The target is a bacterial Trm112 family protein.

Target sequence: MSGLNPELLEILVCPDTRRSLKLADASLVERVNQFIRSGKVTNRGGQKVTEPVDGGLTPEGSGPQLFYPIREEIPVLLVEEGISLESLKD

Starting nanobody binder, numbered sequentially along the chain: EVQLVESGGGLVRAGGSLRLSCAASLRSISLSIQAAGWFRQDPGKEREFVAAINMDNGRTSYPDSVKGRFTISKDNARNAVYLQMNNLKPEDTAVYYCAVGVLDSVTGKLSEYWGQGTQVTVSS

In silico complex, binder last:
Amino acid sequence: MSGLNPELLEILVCPDTRRSLKLADASLVERVNQFIRSGKVTNRGGQKVTEPVDGGLTPEGSGPQLFYPIREEIPVLLVEEGISLESLKD
Amino acid sequence: EVQLVESGGGLVRAGGSLRLSCAASLRSISLSIQAAGWFRQDPGKEREFVAAINMDNGRTSYPDSVKGRFTISKDNARNAVYLQMNNLKPEDTAVYYCAVGVLDSVTGKLSEYWGQGTQVTVSS
């Protein structure tokens, strides 16, 4: 049974920007889920995100602020599934 | 599906060296290894991170306990990962596990797979 291992996840790079990834903290995950529940999230592929996430991976450092969903302990690392955090505004 | 074959463990005197190998067999052309690492564990204790490498750009990470003594490396053509362990100490005795993060390019899902482990024993 595979599980989420943070040391392997954190050596990965963003599929778009190639920057290192890290696990999103709980407060960021909850903020993303609040926008998802409000129907205000469209991913980079143009699809509305309607399912809450269990976690996420975000690029480190400066540059585009992206969020790659983790659901049921499985990250999805496709550019089109990424959520722009800069687009999450009230 | 992914299968991992670990090798290279054994008994070595303190100060000696061992090289561990981990070869992956990927059942589909859509699968690729994105990250790999080595972990170790004594019976009854928590698993300890030993080394990780990004299979694309070669970036590595080590805890202080092995930094300078252990080197992780890769061979993308063989889907293989290696751990060179130098200046071994008795406290390095453990079962060493290879782990890989595999991306399915069709689904975008990243899954983690583990080897069965290889014993490393360092005697004084």
């Amino acid at each position: 049974m595979s599980g989420l291992n943070p040391e392997l996840l954190e050596i990965l790079v963003c599929p778009d920007t190639r920057r290192s990834l890290k696990l999103a903290d709980a407060s960021l995950v909850e903020r993303v889920n609040q926008f998802i529940r409000s129907g205000k999230v469209t991913n980079r592929g143009g699809q509305k995100v309607t399912e809450p996430v269990d976690g996420g991976l975000t690029p480190e450092g400066s540059g585009p602020q992206l969020f790659y969903p983790i659901r049921e302990e499985i990250p999805v690392l496709l550019v089109e599934e990424g959520i722009s955090l800069e687009s999450l505004k009230d | 599906e992914v299968q991992l074959v670990e090798s290279g463990g054994g008994l070595v005197r303190a100060g000696g060296s061992l090289r561990l190998s981990c070869a992956a067999s990927l059942r589909s052309i859509s699968l690729s290894i994105q990250a790999a690492g080595w972990f170790r564990q004594d019976p009854g204790k928590e698993r300890e991170f030993v080394a990780a490498i990004n299979m694309d750009n070669g970036r590595t990470s080590y805890p202080d306990s092995v930094k300078g003594r252990f080197t992780i490396s890769k061979d993308n053509a063989r889907n293989a990962v290696y751990l060179q362990m130098n200046n071994l100490k008795p406290e390095d005795t453990a079962v060493y596990y290879c782990a890989v993060g595999v991306l399915d390019s069709v689904t975008g899902k990243l899954s983690e797979y583990w080897g069965q482990g290889t014993q490393v024993t360092v005697s004084s």

All structures and effects described here are predicted by computation, and none has been checked by experiment.

## Candidate 1: V106R

V106R is predicted to leave the binder's hold on the target as it was in the starting design, the first running best. Neither valine nor arginine makes a lasting contact from this CDR3 position, which probably explains why so different a side chain matters so little. The mutation is not kept.

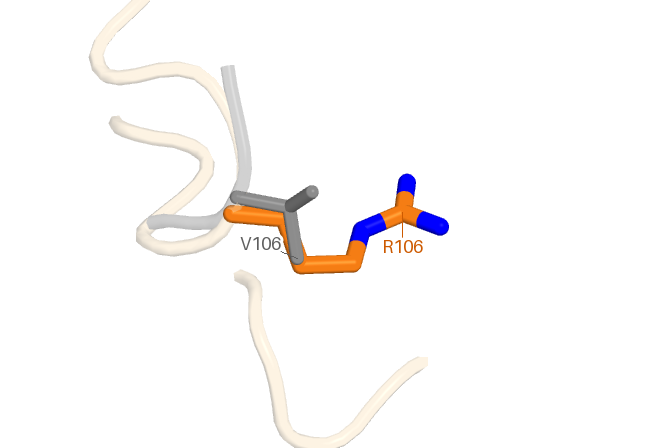
V106R, with no target residue near enough to draw; close-ups show the old side chain in gray, the new one in orange and target residues in blue. Each close-up shows one of several predicted models, with close polar atoms joined by dashes; the description keeps to bonds found in a majority of the models.

## Candidate 2: L103F

As for L103F, the binder ends up binding worse in the prediction. Leucine at this CDR3 position only grazes the target's L77, and phenylalanine brushes L77 and L78 without settling against either. The rigid ring may add bulk where it cannot be usefully buried, so L103 stays.

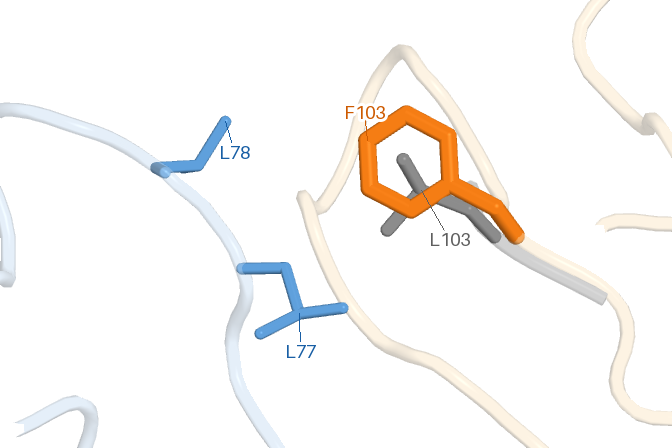
L103F beside the target's L77 and L78.

## Candidate 3: T107L

Carrying T107L, the binder is predicted to be weaker than the running best. The CDR3 threonine lightly touches the target's V76 and L78, while leucine retains only the touch on L78. So small a change in contacts does not clearly explain the loss, and T107 remains.

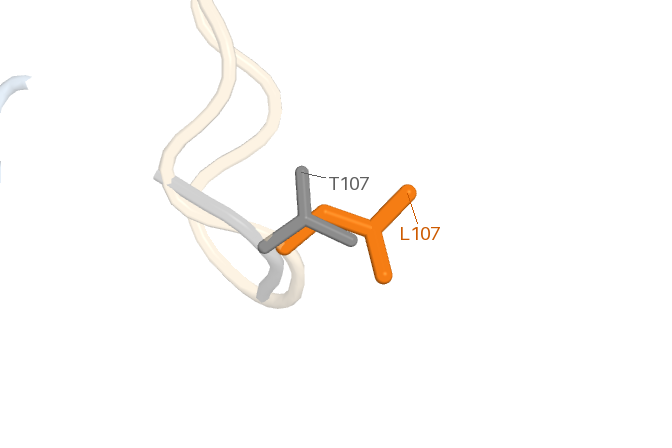
T107L, with no target residue near enough to draw.

## Candidate 4: G108V

G108V in the binder gives what is likely a far poorer binder than the running best. G108, in CDR3, forms a backbone-to-backbone hydrogen bond with the target's L77; with valine, no reliable bound arrangement emerges. Glycine can approach closely and adopt backbone angles that other residues disfavor, and this pairing may need that freedom. The mutation is discarded.

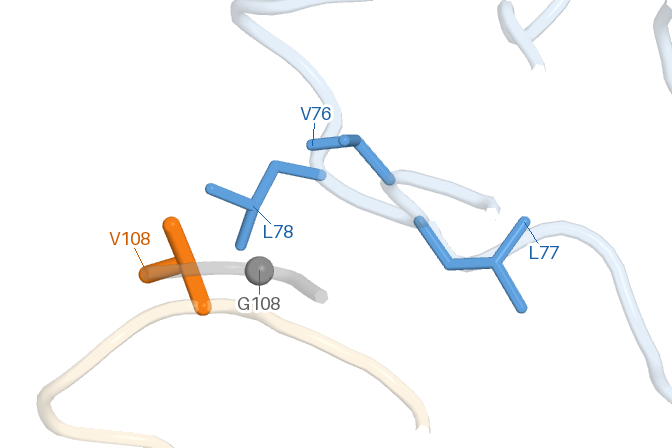
G108V beside the target's V76, L77 and L78.

## Candidate 5: A35G

Next to the running best, the A35G variant is predicted to bind the target about equally well. The CDR1 alanine rests against the target's L12, whereas glycine only skims L8, I11 and L12. The lost methyl group apparently contributes little, but removing it brings no benefit, and A35 stays.

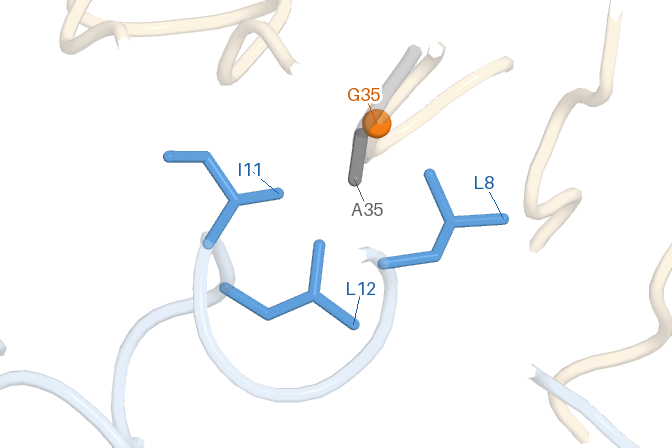
A35G beside the target's L8, I11 and L12.

## Candidate 6: T60Q

Predicted binding with T60Q holds. Threonine and glutamine at this CDR2 position both make only glancing contact with I11 in the target's helix. The longer side chain finds no new partner, and the running best is unchanged.

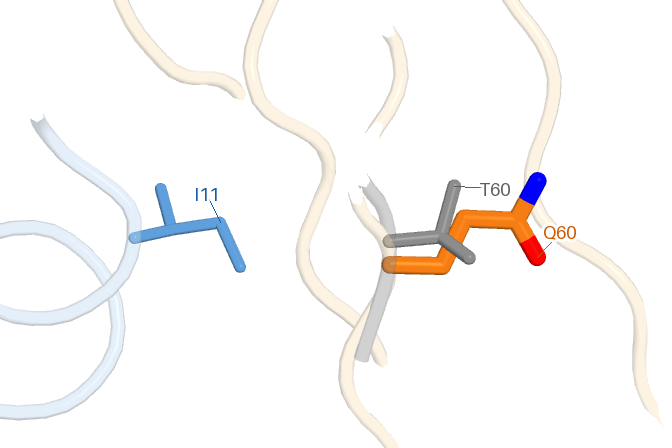
T60Q beside the target's I11.

## Candidate 7: G37H

G37H leaves the modelled hold on the target far looser than that of the running best. The CDR1 glycine just reaches L8 in the target's helix, and the histidine variant cannot be placed on the target with confidence. A plausible reading is that the ring fills space the helix needs. G37 is retained.

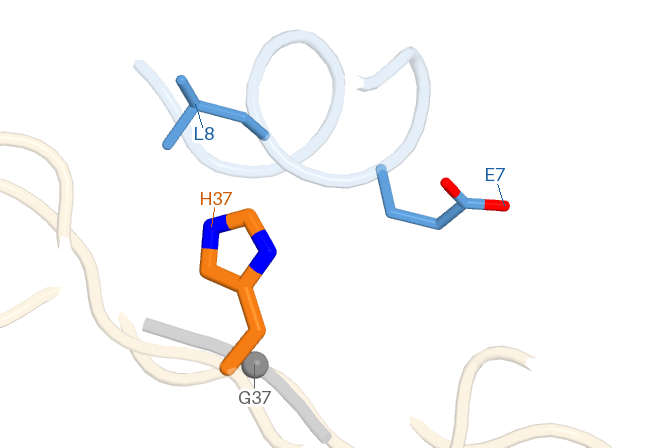
G37H beside the target's E7 and L8.

## Candidate 8: K109Y

As for K109Y, the binder is expected to bind about as well as before. The CDR3 lysine lies against the target's I74, and tyrosine keeps that contact while extending to V76. Either the aliphatic stem of lysine or an aromatic ring seems adequate for this nonpolar surface. The mutation is not adopted.

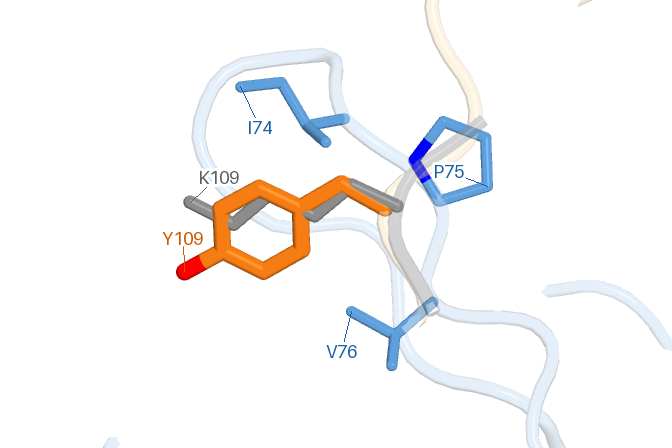
K109Y beside the target's I74, P75 and V76.

## Candidate 9: N57V

Carrying N57V, the binder is probably stronger than the running best, according to the prediction. The CDR2 asparagine has only a faint contact with the target's V13, whereas valine sits against its R18. Arginine offers a hydrocarbon stem as well as a charge, which may suit a small nonpolar neighbor.

Elsewhere, the binder's L103 closes on the target's L77, while its A35 and F39 lose their packing with L12 and L8, respectively, so the gain may not be purely local. N57V is carried forward in the new running best.

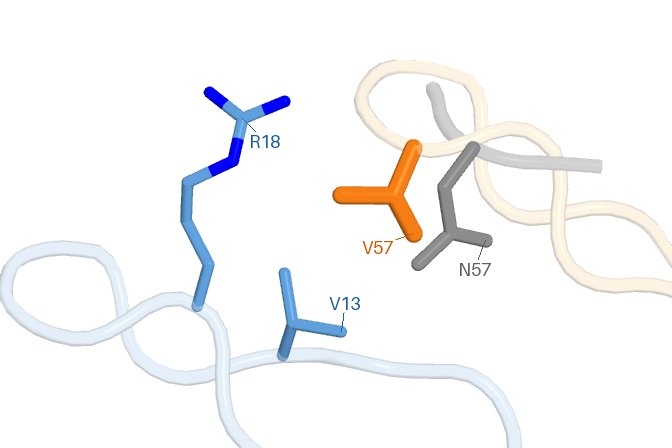
N57V beside the target's V13 and R18.

## Candidate 10: G101N

G101N in the binder is likely on par with the running best in predicted binding. The CDR3 glycine grazes the target's L4 and L8, and asparagine makes fuller contact with L8, as the binder's F39 now does again. However, the binder's L103, L110 and E112 lose packing with L77, L12 and L8, respectively. Gains and losses appear to cancel, and G101 stays.

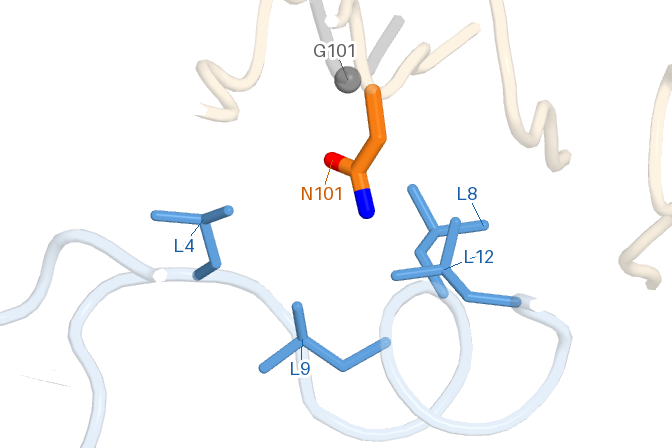
G101N beside the target's L4, L8, L9 and L12.

## Candidate 11: E112D

Next to the running best, the E112D variant is computed to bind about equally well. The CDR3 glutamate lies against the target's L4 and L8 and hydrogen-bonds to both the backbone and side chain of N5. The shorter aspartate keeps only the L4 contact and the backbone bond. Possibly in compensation, the binder's W114 meets N5 and its R59 bonds to the backbone of the target's L12. E112 remains.

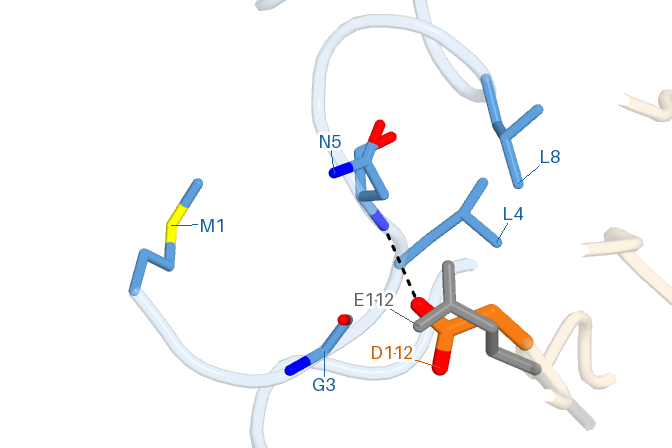
E112D beside the target's M1, G3, L4, N5 and L8.

## Candidate 12: L110R

Predicted binding with L110R worsens sharply. The CDR3 leucine nestles among the target's L4, L12 and P75 and shares a backbone hydrogen bond with P75. With arginine, no credible complex is obtained. Burying a long, charged side chain in this hydrophobic site is presumably too costly, and the mutation is discarded.

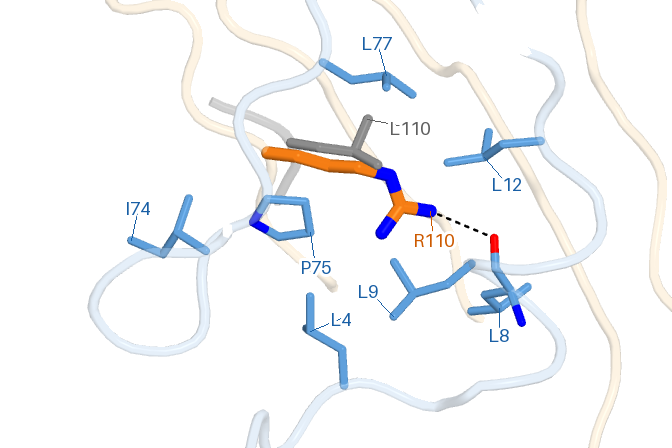
L110R among the target's L4, L8, L9, L12, I74, P75 and L77.

## Candidate 13: S111H

S111H leaves the predicted hold on the target tighter than that of the running best. The CDR3 serine scarcely reaches the target's L4, while histidine leans against I74, a residue also contacted by the binder's K109. The ring probably covers nonpolar surface that serine is too short to reach. The running best now carries N57V+S111H.

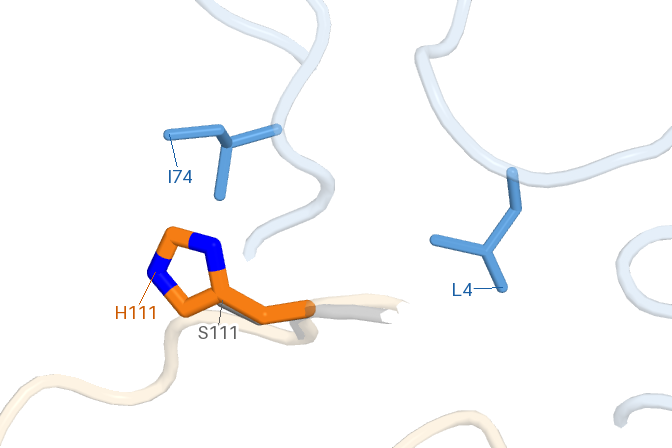
S111H beside the target's L4 and I74.

## Candidate 14: G108R

As for G108R, the binder ends up binding far worse in the prediction. Arginine contacts the target's L78 and E80 and forms salt bridges with E80 and E81, while the binder's L103 and L110 gain contacts with L78 and L77, respectively. Yet glycine's backbone hydrogen bond with L77 is gone. Together with G108V, this suggests that a side chain here disturbs the backbone pairing, a loss that even complementary charges do not repay. G108 stays.

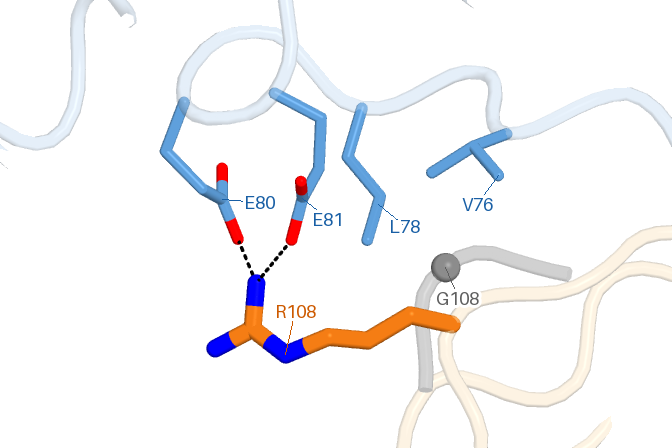
G108R beside the target's V76, L78, E80 and E81.

## Candidate 15: L103V

Carrying L103V, the binder is expected to be stronger than the running best. In that design the CDR3 leucine again only grazes the target's L77, whereas valine fits snugly against it; the binder's E112 also gains packing with the target's N5. Since phenylalanine fared worse here, albeit in the starting design, the site seems to prefer a compact hydrophobic side chain. L103V joins the running best.

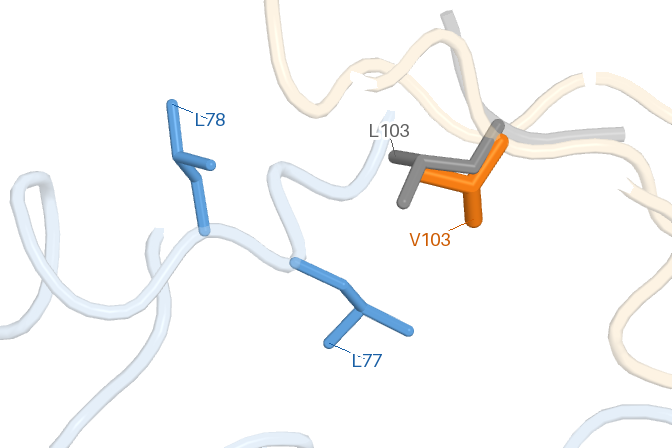
L103V beside the target's L77 and L78.

## Candidate 16: V57H

V57H in the binder likely gives a poorer binder than the running best. Histidine in CDR2 trades valine's contact with the target's R18 for one with V13. The binder's N54 loses its own packing with V13, although A35 regains L12. Neither asparagine nor histidine lies against R18, which supports the inference that this contact underlies valine's advantage. V57 is retained.

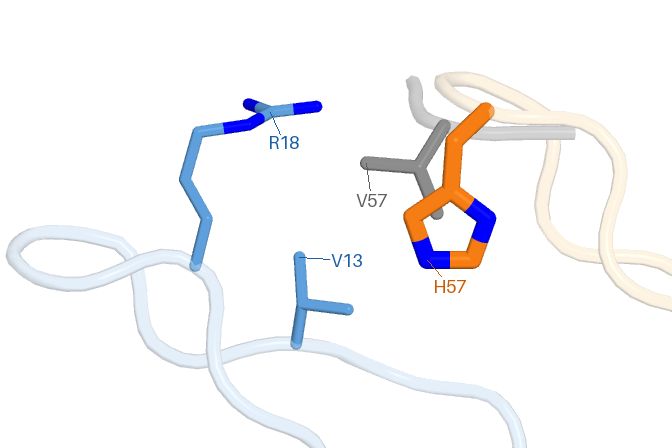
V57H beside the target's V13 and R18.

## Candidate 17: E112Q

Next to the running best, the E112Q variant is predicted to bind about equally well. Glutamine preserves glutamate's contacts with the target's L4 and L8 and its hydrogen bonds to N5, though it no longer packs against N5. The binder's W114 takes up contact with N5, and F39 loses L8. As with aspartate, the bond to the N5 backbone survives, and the negative charge appears dispensable. The mutation is not kept.

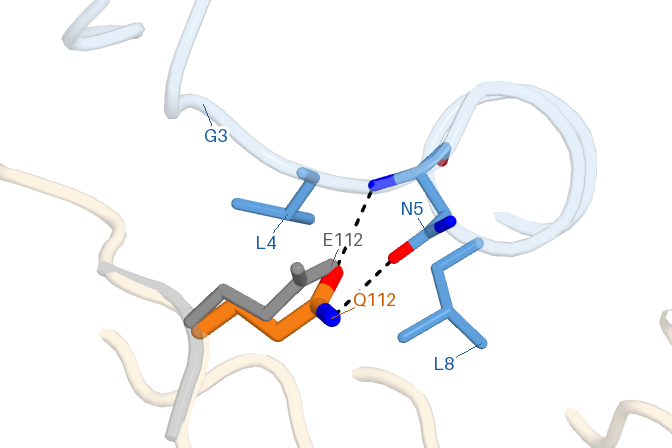
E112Q beside the target's G3, L4, N5 and L8.

## What the predictions favor

The best design overall carries N57V+L103V+S111H. It is predicted to bind far better than the starting design, and its interface is modelled with confidence.

Final sequence: EVQLVESGGGLVRAGGSLRLSCAASLRSISLSIQAAGWFRQDPGKEREFVAAINMDVGRTSYPDSVKGRFTISKDNARNAVYLQMNNLKPEDTAVYYCAVGVVDSVTGKLHEYWGQGTQVTVSS

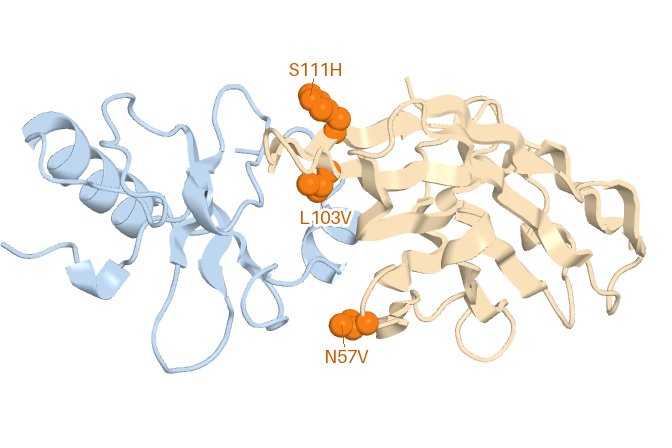
The final complex, with the target in pale blue, the binder in pale orange and the side chains that differ from the start as orange spheres.

The predictions favor a CDR3 that pairs its backbone with the target's loop at P75 and L77 and covers the nonpolar surface nearby. The pairing comes from the binder's G108, best left without a side chain, and L110, whose hydrophobic side chain sits among the target's L4, L12 and P75. Compact valine at binder position 103 suits L77, while histidine at 111 and lysine or tyrosine at 109 cover I74. At 112, glutamate, aspartate and glutamine all serve, each hydrogen-bonding to the backbone of the target's N5.

In CDR2, a small nonpolar residue at 57 is favored against the target's R18, beside the salt bridge from the binder's D56. The binder's N54 and R59 bond to the backbone of the target's I11, and R59 also to S20, while framework residues F39 and F49 meet N5, L8 and E7. These five binder positions are never varied, so their importance rests on modelled contacts alone.

The changes to avoid in the binder are a side chain at 108, a buried charge at 110 and a bulky residue at 37, along with the less damaging phenylalanine at 103, leucine at 107 and histidine at 57. The substitutions tried at 35, 60, 101 and 106 make little predicted difference. On this target, added contacts appear to help only when the backbone pairing and the hydrophobic fit remain intact.